Tuning an antibody Fv against a Desulfovibrio thermonuclease family protein

The target is a thermonuclease family protein from Desulfovibrio, possibly a single domain of it: MQVRGLRDGVTRSVRVYGVDCPELRQPFGPEARAVTETLLRGRVVQVIPTASRRSYRREVAGVVLLDDMIVLQDALVSAGLAWVDNRFCRLAVCDLWRQHQADARMARRGLWAAENPVPPWQWRKMRRHARAGTREPAATGEAPQKRKMNR

The starting design is an antibody Fv: VH: EVQLVESGGGLVQPGGSLRLSCVASGFNLSRSTMNWVRQAPGKGLEWLSYITNGEGYTYYADSVKGRFTISRDNAKNSMYLQMNSLRAEDTAVYYCVRHRIYSPSKPHLSDTFSWGQGTLVTVSS VL: DIVMTQSPLSLPVTPGEPASISCRSSQSLEIFFKNYLDWYLQKPGQSPQLLIYLASKRSSGVPDRFSGSGSGTDFTLKISRVEAEDVGVYYCMQYYDGYTFGQGTRLEIK

The two are predicted to dock like this:
């Protein structure tokens, strides 16, 4: 996610802290992107940094607040359009997002309507293996990880 | 009414093992973050470990990482602490603690943390 | 790791007088105007009991003589008029990133 500073005009890369959306080619990927774009459109974006450490390319990981009212992570998780990534999500706000993820799953919202949804980090791993083996991921048909991809 | 009841404490020799249990009632244990906290005699409170709601990811303080394992059994509404390689400094009262996550849909609930009565673990030669 | 520092560590108080306990964190505990800081009282021989959550909100059944204030890194628990039943050890705890307790403040009647 890239944002431009209103005062300085500098474009900054922002990593959305603690959650992971489906990839664009993954089920619900286009929906997650479309909802994210709709939420960002015409709103003031505030990024609350979660650590001073940055990835290469000057990326800042943060909690994304829109118009001082909407937390992007919470909106996406509640809609069933993102996963809480418990490997990295350790702040107190993550507890609420885990609860909202559980609610979205129980209500079968978005990606949770699938019987065995595949997390984006697992999808990316499966896609790397398929490229290494000179195969593209099919919507169906791969061995043991396929049950998550077929959903 | 929320209740947390710890059990499994007792006397054990250094290097030994012990398993603590916490039985919850009045709430679904898997929908809260559950914690183990200890207090050595005459000392302050020390957080040890927690297990998150939902999928149950676990976290440990450095003082116990690699020796203690938190787990839960949702069917029994119970949480456990497996303690291995016990040392004299592990002597303490061990508390089971529920962290109820603040929710916008229930903003007036005031019971964010609930504590059990504690169970004593004594590690002595 | 977030370090919590309480002051004073020992607090003798005359009954009926006010008391004040300070808690300072090594980093801000605030996101979205919520401060992830609790206050506990541990009476002799008992489990800790929650007094204040989210820095300023009283737990159910806690008398209004207890109040919490502060934000970011500096927090205060105040007791407007100390009573004999208030004797015990007071702890602050952060739950912004993991969980960390202060050292405790022993309140005693002198």
């Amino acid at each position: 996610m890239q944002v431009r500073g209103l005062r300085d005009g500098v474009t900054r890369s922002v990593r959305v802290y603690g959650v992971d959306c489906p990839e664009l080619r993954q089920p619900f990927g286009p929906e997650a992107r479309a909802v994210t774009e709709t939420l960002l459109r015409g709103r003031v974006v505030q990024v609350i940094p979660t650590a001073s450490r940055r990835s290469y390319r000057r990326e800042v990981a943060g909690v994304v607040l829109l118009d001082d009212m909407i937390v992007l992570q919470d909106a996406l998780v509640s809609a069933g359009l993102a996963w809480v990534d418990n490997r990295f999500c350790r702040l107190a706000v993550c507890d609420l997002w885990r609860q909202h993820q559980a609610d979205a799953r129980m209500a079968r919202r978005g990606l949770w309507a699938a019987e065995n949804p595949v997390p984006p980090w697992q999808w990316r791993k499966m896609r790397r293996h398929a490229r290494a083996g000179t195969r593209e991921p099919a919507a169906t048909g791969e061995a043991p990880q396929k049950r998550k991809m077929n959903r | 009414e929320v209740q947390l009841v710890e059990s499994g404490g007792g006397l054990v020799q250094p290097g030994g093992s012990l398993r603590l249990s916490c039985v919850a009632s009045g709430f679904n244990l898997s929908r809260s973050t559950m914690n183990w906290v200890r207090q050595a005699p005459g000392k302050g409170l020390e957080w040890l470990s927690y297990i998150t709601n939902g999928e149950g990811y676990t976290y440990y303080a450095d003082s116990v990482k690699g020796r203690f394992t938190i787990s839960r059994d949702n069917a029994k509404n119970s949480m456990y602490l497996q303690m291995n390689s016990l040392r004299a400094e592990d002597t303490a009262v061990y508390y089971c603690v529920r962290h109820r996550i603040y929710s916008p849909s229930k903003p007036h609930l005031s019971d964010t943390f609930s504590w059990g009565q504690g169970t004593l673990v004594t590690v002595s030669s | 790791d977030i370090v919590m520092t309480q002051s004073p560590l020992s607090l003798p108080v005359t009954p009926g007088e006010p008391a004040s306990i300070s808690c300072r964190s090594s980093q801000s505990l605030e996101i979205f105007f919520k401060n992830y800081l609790d206050w506990y009282l541990q009476k002799p021989g008992q489990s800790p009991q929650l007094l204040i959550y989210l820095a300023s909100k009283r737990s159910s059944g806690v008398p209004d003589r207890f109040s919490g204030s502060g934000s970011g890194t500096d927090f205060t628990l105040k007791i407007s008029r100390v009573e004999a039943e208030d004797v015990g050890v007071y702890y602050c705890m952060q739950y912004y990133d993991g969980y960390t307790f202060g050292q405790g403040t022993r309140l005693e009647i002198k």

Residues are numbered sequentially along each chain, not by an antibody scheme. All structures and binding effects here are model predictions, and experiments might show otherwise.

VH lies along a helical stretch of the target. VH R31 forms a salt bridge with target D103, VH T52 and N53 rest against target R98, and VH I101 meets target D95. VH Y57 and Y59 reach the target loop around N86. VL I31 and F32 cover hydrophobic residues on the target's strands, while VL Y36, Y96 and D97 gather around target L91 and A92. This design is the first running best.

Problem: Is VH R31H predicted to improve on the running best for binding the target?

Solution: No, it is a step backward. In CDR-H1, arginine pairs with target D103, and with histidine the model finds no reliable binding pose. Histidine is shorter and mostly uncharged, so it probably cannot maintain the salt bridge.

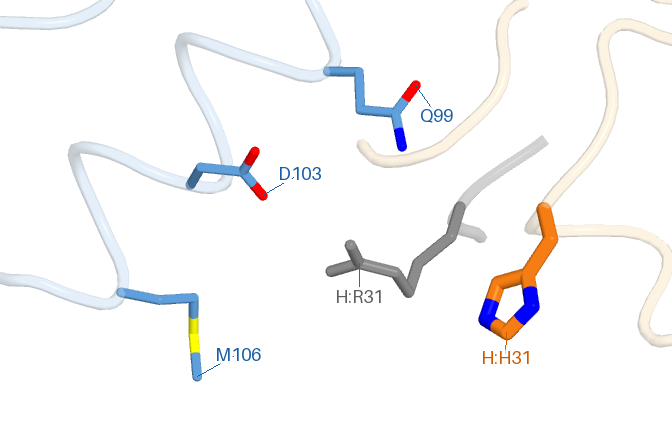
VH R31H near target Q99, D103 and M106, with the old side chain gray, the new one orange and target residues blue. In every panel, a dashed line is a polar contact in that particular model; only those that persist from model to model count as bonds in the text.

Problem: Is VL F32Y expected to be affinity-enhancing or affinity-reducing?

Solution: It is expected to be reducing. This CDR-L1 phenylalanine sits on target I48, V63, L65 and V71, whereas the tyrosine variant cannot be placed with confidence. The added hydroxyl may be costly on a patch whose side chains offer no hydrogen-bond partner.

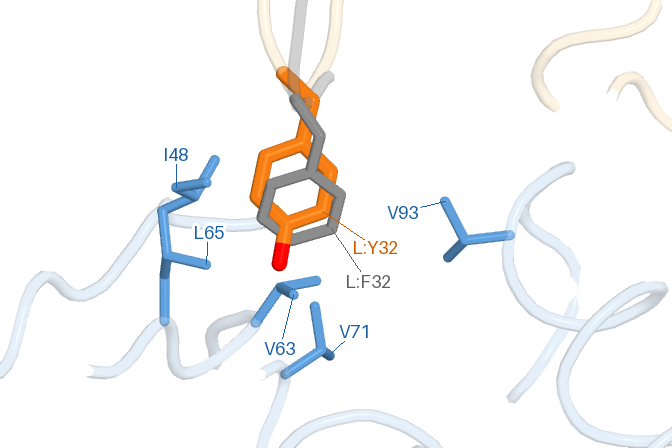
VL F32Y with target I48, V63, L65, V71 and V93.

Problem: Could you say whether VL F32S is a favourable change for predicted binding?

Solution: No, it is unfavourable. The phenylalanine's packing on the same patch gives way to an uncertain pose. Small, polar serine presumably leaves that greasy surface uncovered.

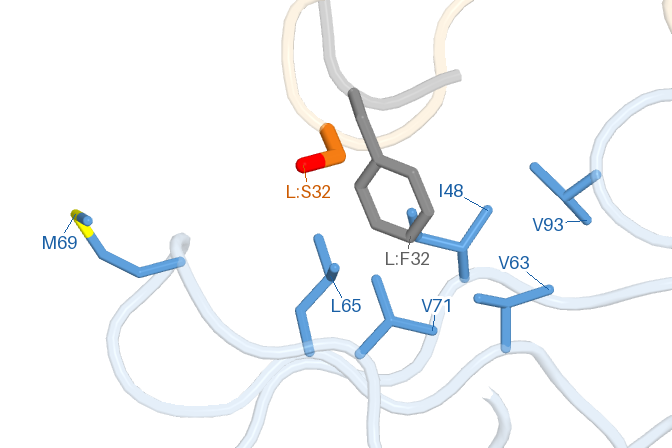
VL F32S with target I48, V63, L65 and V71.

Problem: Does VL Y36V leave predicted binding intact?

Solution: No, it impairs it. The CDR-L1 tyrosine lies against target A92, and the valine variant has no dependable pose. Valine is hydrophobic but may be too short to replace the ring.

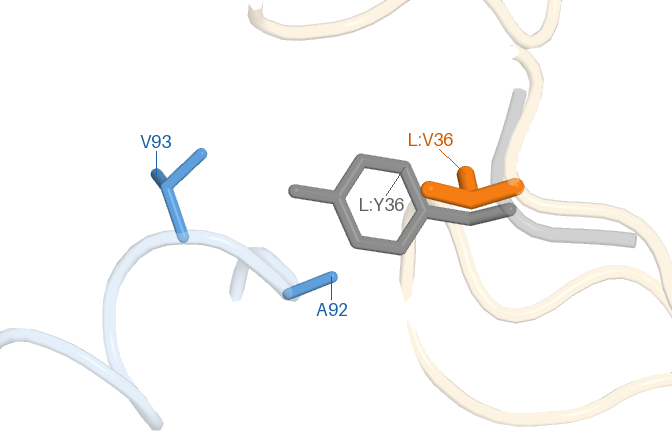
VL Y36V, laid onto the earlier design's pose, with target A92 and V93.

Problem: Does VH R31S/VL F32M improve on the running best in predicted binding?

Solution: No, it falls behind. The arginine that pairs with target D103 and the ring on the hydrophobic patch are both replaced, and no trustworthy pose emerges. Serine cannot form a salt bridge and methionine is more flexible than phenylalanine, but their effects cannot be separated.

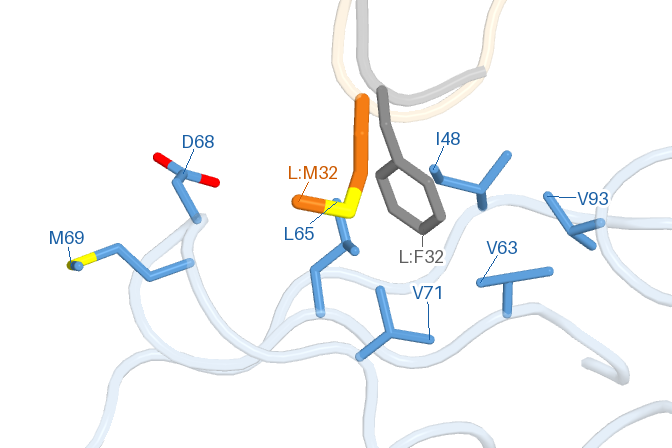
VL F32M with target I48, V63, L65 and V71.

Problem: Is VH Y59I/VL D97N expected to raise or lower affinity?

Solution: It is expected to lower it. In CDR-H2, VH Y59 hydrogen-bonds to the backbone of target N86 and leans on R90. In CDR-L3, VL D97 touches target L91. The variant loses a hydroxyl and a negative charge, and its placement is uncertain. Either mutation could be responsible.

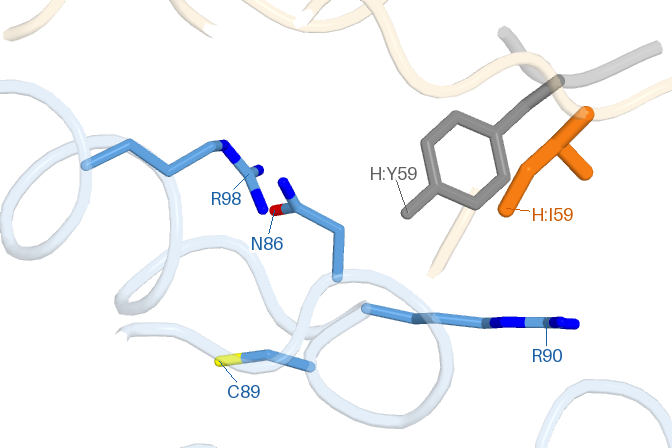
VH Y59I with target N86, C89, R90 and R98.

Problem: Is VL D97E a favourable change for predicted binding?

Solution: Yes, it is favourable. Glutamate keeps the aspartate's contact with target L91 and also packs against R90. The extra methylene likely supplies the reach, and a negative charge may suit the nearby arginine, although no salt bridge appears. VL D97E joins the running best.

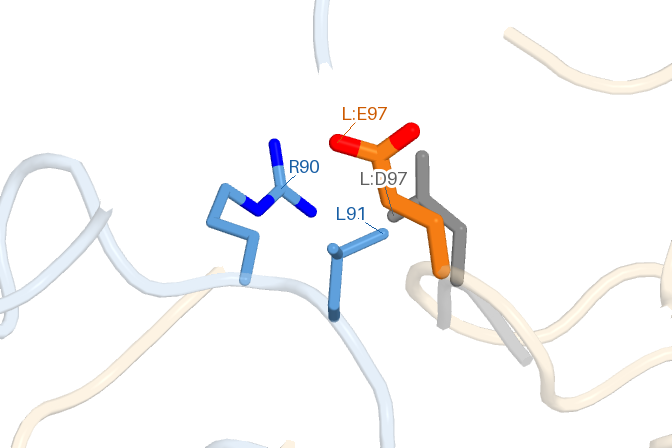
VL D97E with target R90 and L91.

Problem: Does predicted binding survive VH E55D?

Solution: Yes, and it improves. In the running best, this CDR-H2 glutamate forms a salt bridge with target R105. Aspartate retains it and adds a hydrogen bond to target Q101, so the shorter chain seems to position the carboxylate for both partners. VH E55D is carried forward.

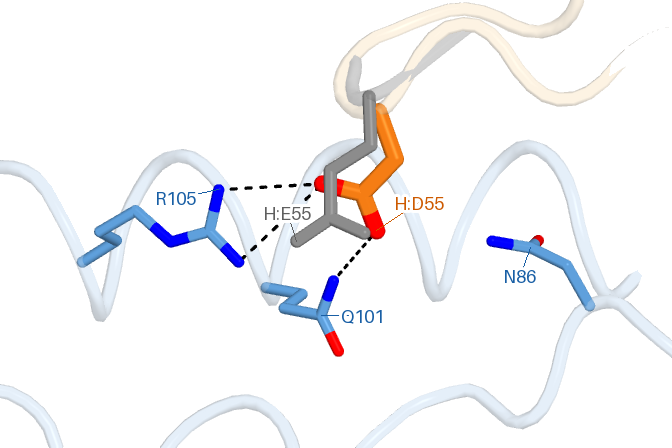
VH E55D with target N86, Q101 and R105.

Problem: Is VH Y59W an improvement over the running best in predicted binding?

Solution: No, it is a setback. Tyrosine bonds to the backbone of target N86 and packs against R90, while tryptophan holds no lasting contact with the target. The bulkier ring, lacking the hydroxyl, probably fits poorly beside this loop.

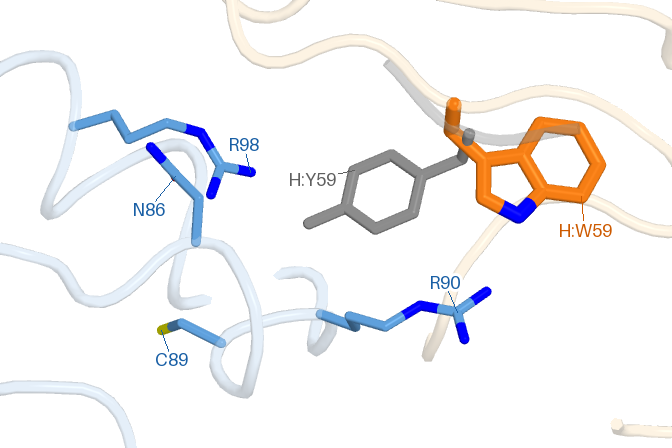
VH Y59W with target N86, C89, R90 and R98.

Problem: Is VH S103R expected to enhance or reduce affinity?

Solution: It is expected to enhance it. The CDR-H3 serine makes no persistent contact. Arginine lies along target Q99 and forms a salt bridge with target D103, so its length and charge appear to put an idle position to work. VH S103R is kept.

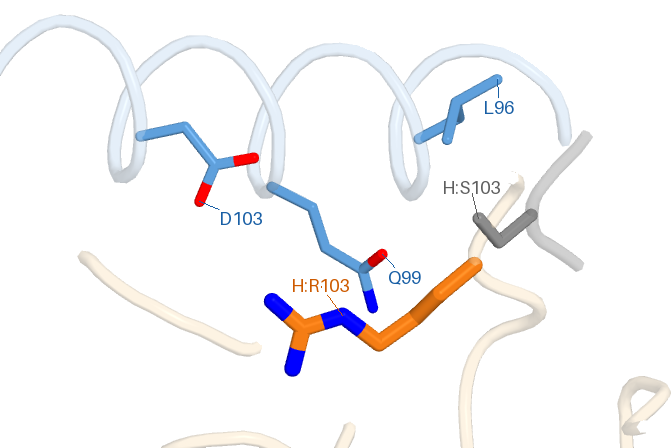
VH S103R with target L96, Q99 and D103.

Problem: Would you call VH Y59T/VL F32I favourable for predicted binding?

Solution: It is neutral, neither helpful nor harmful. Threonine gives up the tyrosine's packing on target R90 and its hydrogen bonds to the backbone of target N86 and, in this design, C89. Isoleucine touches only target V63, where phenylalanine also covers I48, L65, V71 and V93. VH Y57 loses target R87 as well.

Meanwhile, VH D55 gains a hydrogen bond to target N86, and VL F33 settles on target L65. These gains may offset the losses, though the contacts do not fully explain the tie. The running best is unchanged.

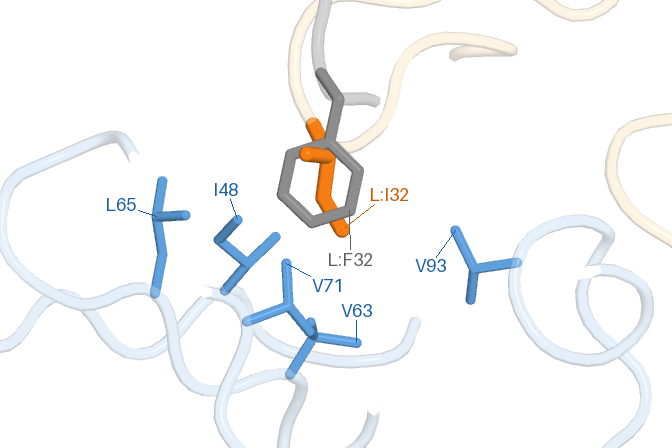
VL F32I with target I48, V63, L65, V71 and V93.

Problem: Does VH H99F leave predicted binding intact?

Solution: No, it impairs it severely. The CDR-H3 histidine only grazes target D95, and phenylalanine makes no stable contact. Farther away, VH D55 gains a hydrogen bond to target N86 but loses its salt bridge with R105, and VL I31 leaves target I48 and V63. Such scattered changes suggest that the histidine helps shape the loop or set the docking angle.

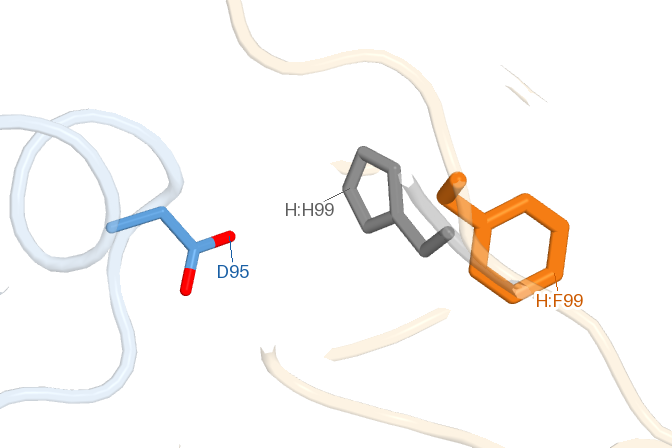
VH H99F with target D95.

Problem: Does VH T52S improve predicted binding over the running best?

Solution: No, it is a large step backward. The CDR-H2 threonine packs against target R98, which serine merely brushes, and VH P104 loses its contact with target L96. Threonine's methyl group may brace this part of the interface, though the contacts only partly account for so large a drop.

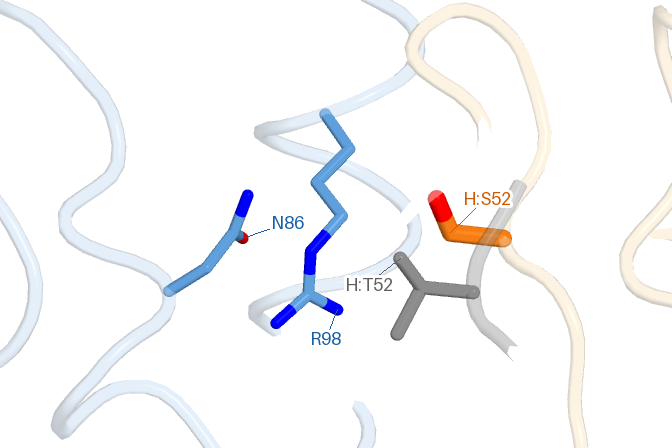
VH T52S with target N86 and R98.

Problem: Is VH N53L/VL F32L expected to be affinity-enhancing or affinity-reducing?

Solution: It is expected to be enhancing. In CDR-H2, VH L53 keeps the asparagine's contact with target R98 and adds Q99, plausibly by lying against their aliphatic portions. VL L32 still covers target I48, V63, L65 and V71, but not V93. Elsewhere, VH D55 gains a hydrogen bond to target N86, and VL I31 loses target V63. Neither mutation is tested alone, so the credit goes to the pair, and both are kept.

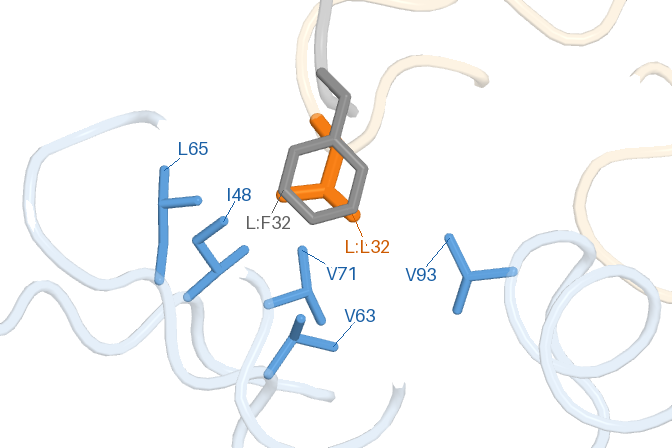
VL F32L with target I48, V63, L65, V71 and V93.

The overall best carries VH N53L/E55D/S103R and VL F32L/D97E. It has a confidently modelled interface and is predicted to bind far better than the start: VH: EVQLVESGGGLVQPGGSLRLSCVASGFNLSRSTMNWVRQAPGKGLEWLSYITLGDGYTYYADSVKGRFTISRDNAKNSMYLQMNSLRAEDTAVYYCVRHRIYRPSKPHLSDTFSWGQGTLVTVSS VL: DIVMTQSPLSLPVTPGEPASISCRSSQSLEILFKNYLDWYLQKPGQSPQLLIYLASKRSSGVPDRFSGSGSGTDFTLKISRVEAEDVGVYYCMQYYEGYTFGQGTRLEIK

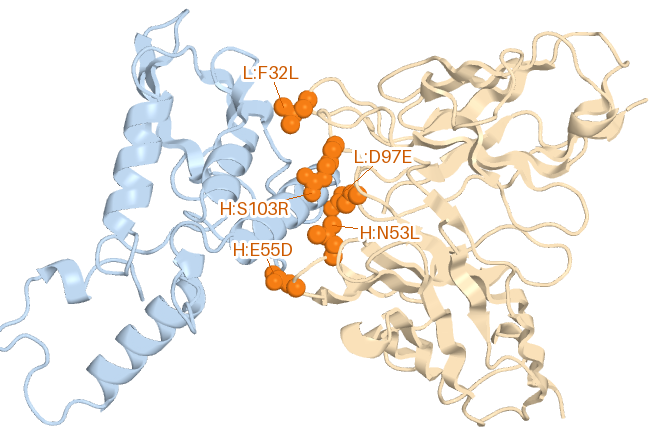
The whole final complex, with the target pale blue, the binder pale orange and side chains that differ from the start as orange spheres.

Along the target's helical face, the predictions favour complementary charges with suitable reach: arginines at VH 31 and 103 for target D103, and aspartate at VH 55 for target R105 and Q101. Between them, threonine at VH 52 packs on target R98, with leucine at VH 53 fitting alongside. Histidine is favoured at VH 99 despite its scant contact.

Around the target's N86 to A92 stretch, they favour glutamate at VL 97 and retaining tyrosine at VL 36. VL Y96, never varied, adds packing and a backbone hydrogen bond. Tyrosine suits VH 59, although threonine is tolerated in one double variant. The target's I48, V63, L65 and V71 patch calls for a nonpolar residue at VL 32, such as leucine or phenylalanine.

The predictions argue against polar groups at VL 32, histidine at VH 31, trimming VH T52 or VL Y36, tryptophan at VH 59 and phenylalanine at VH 99.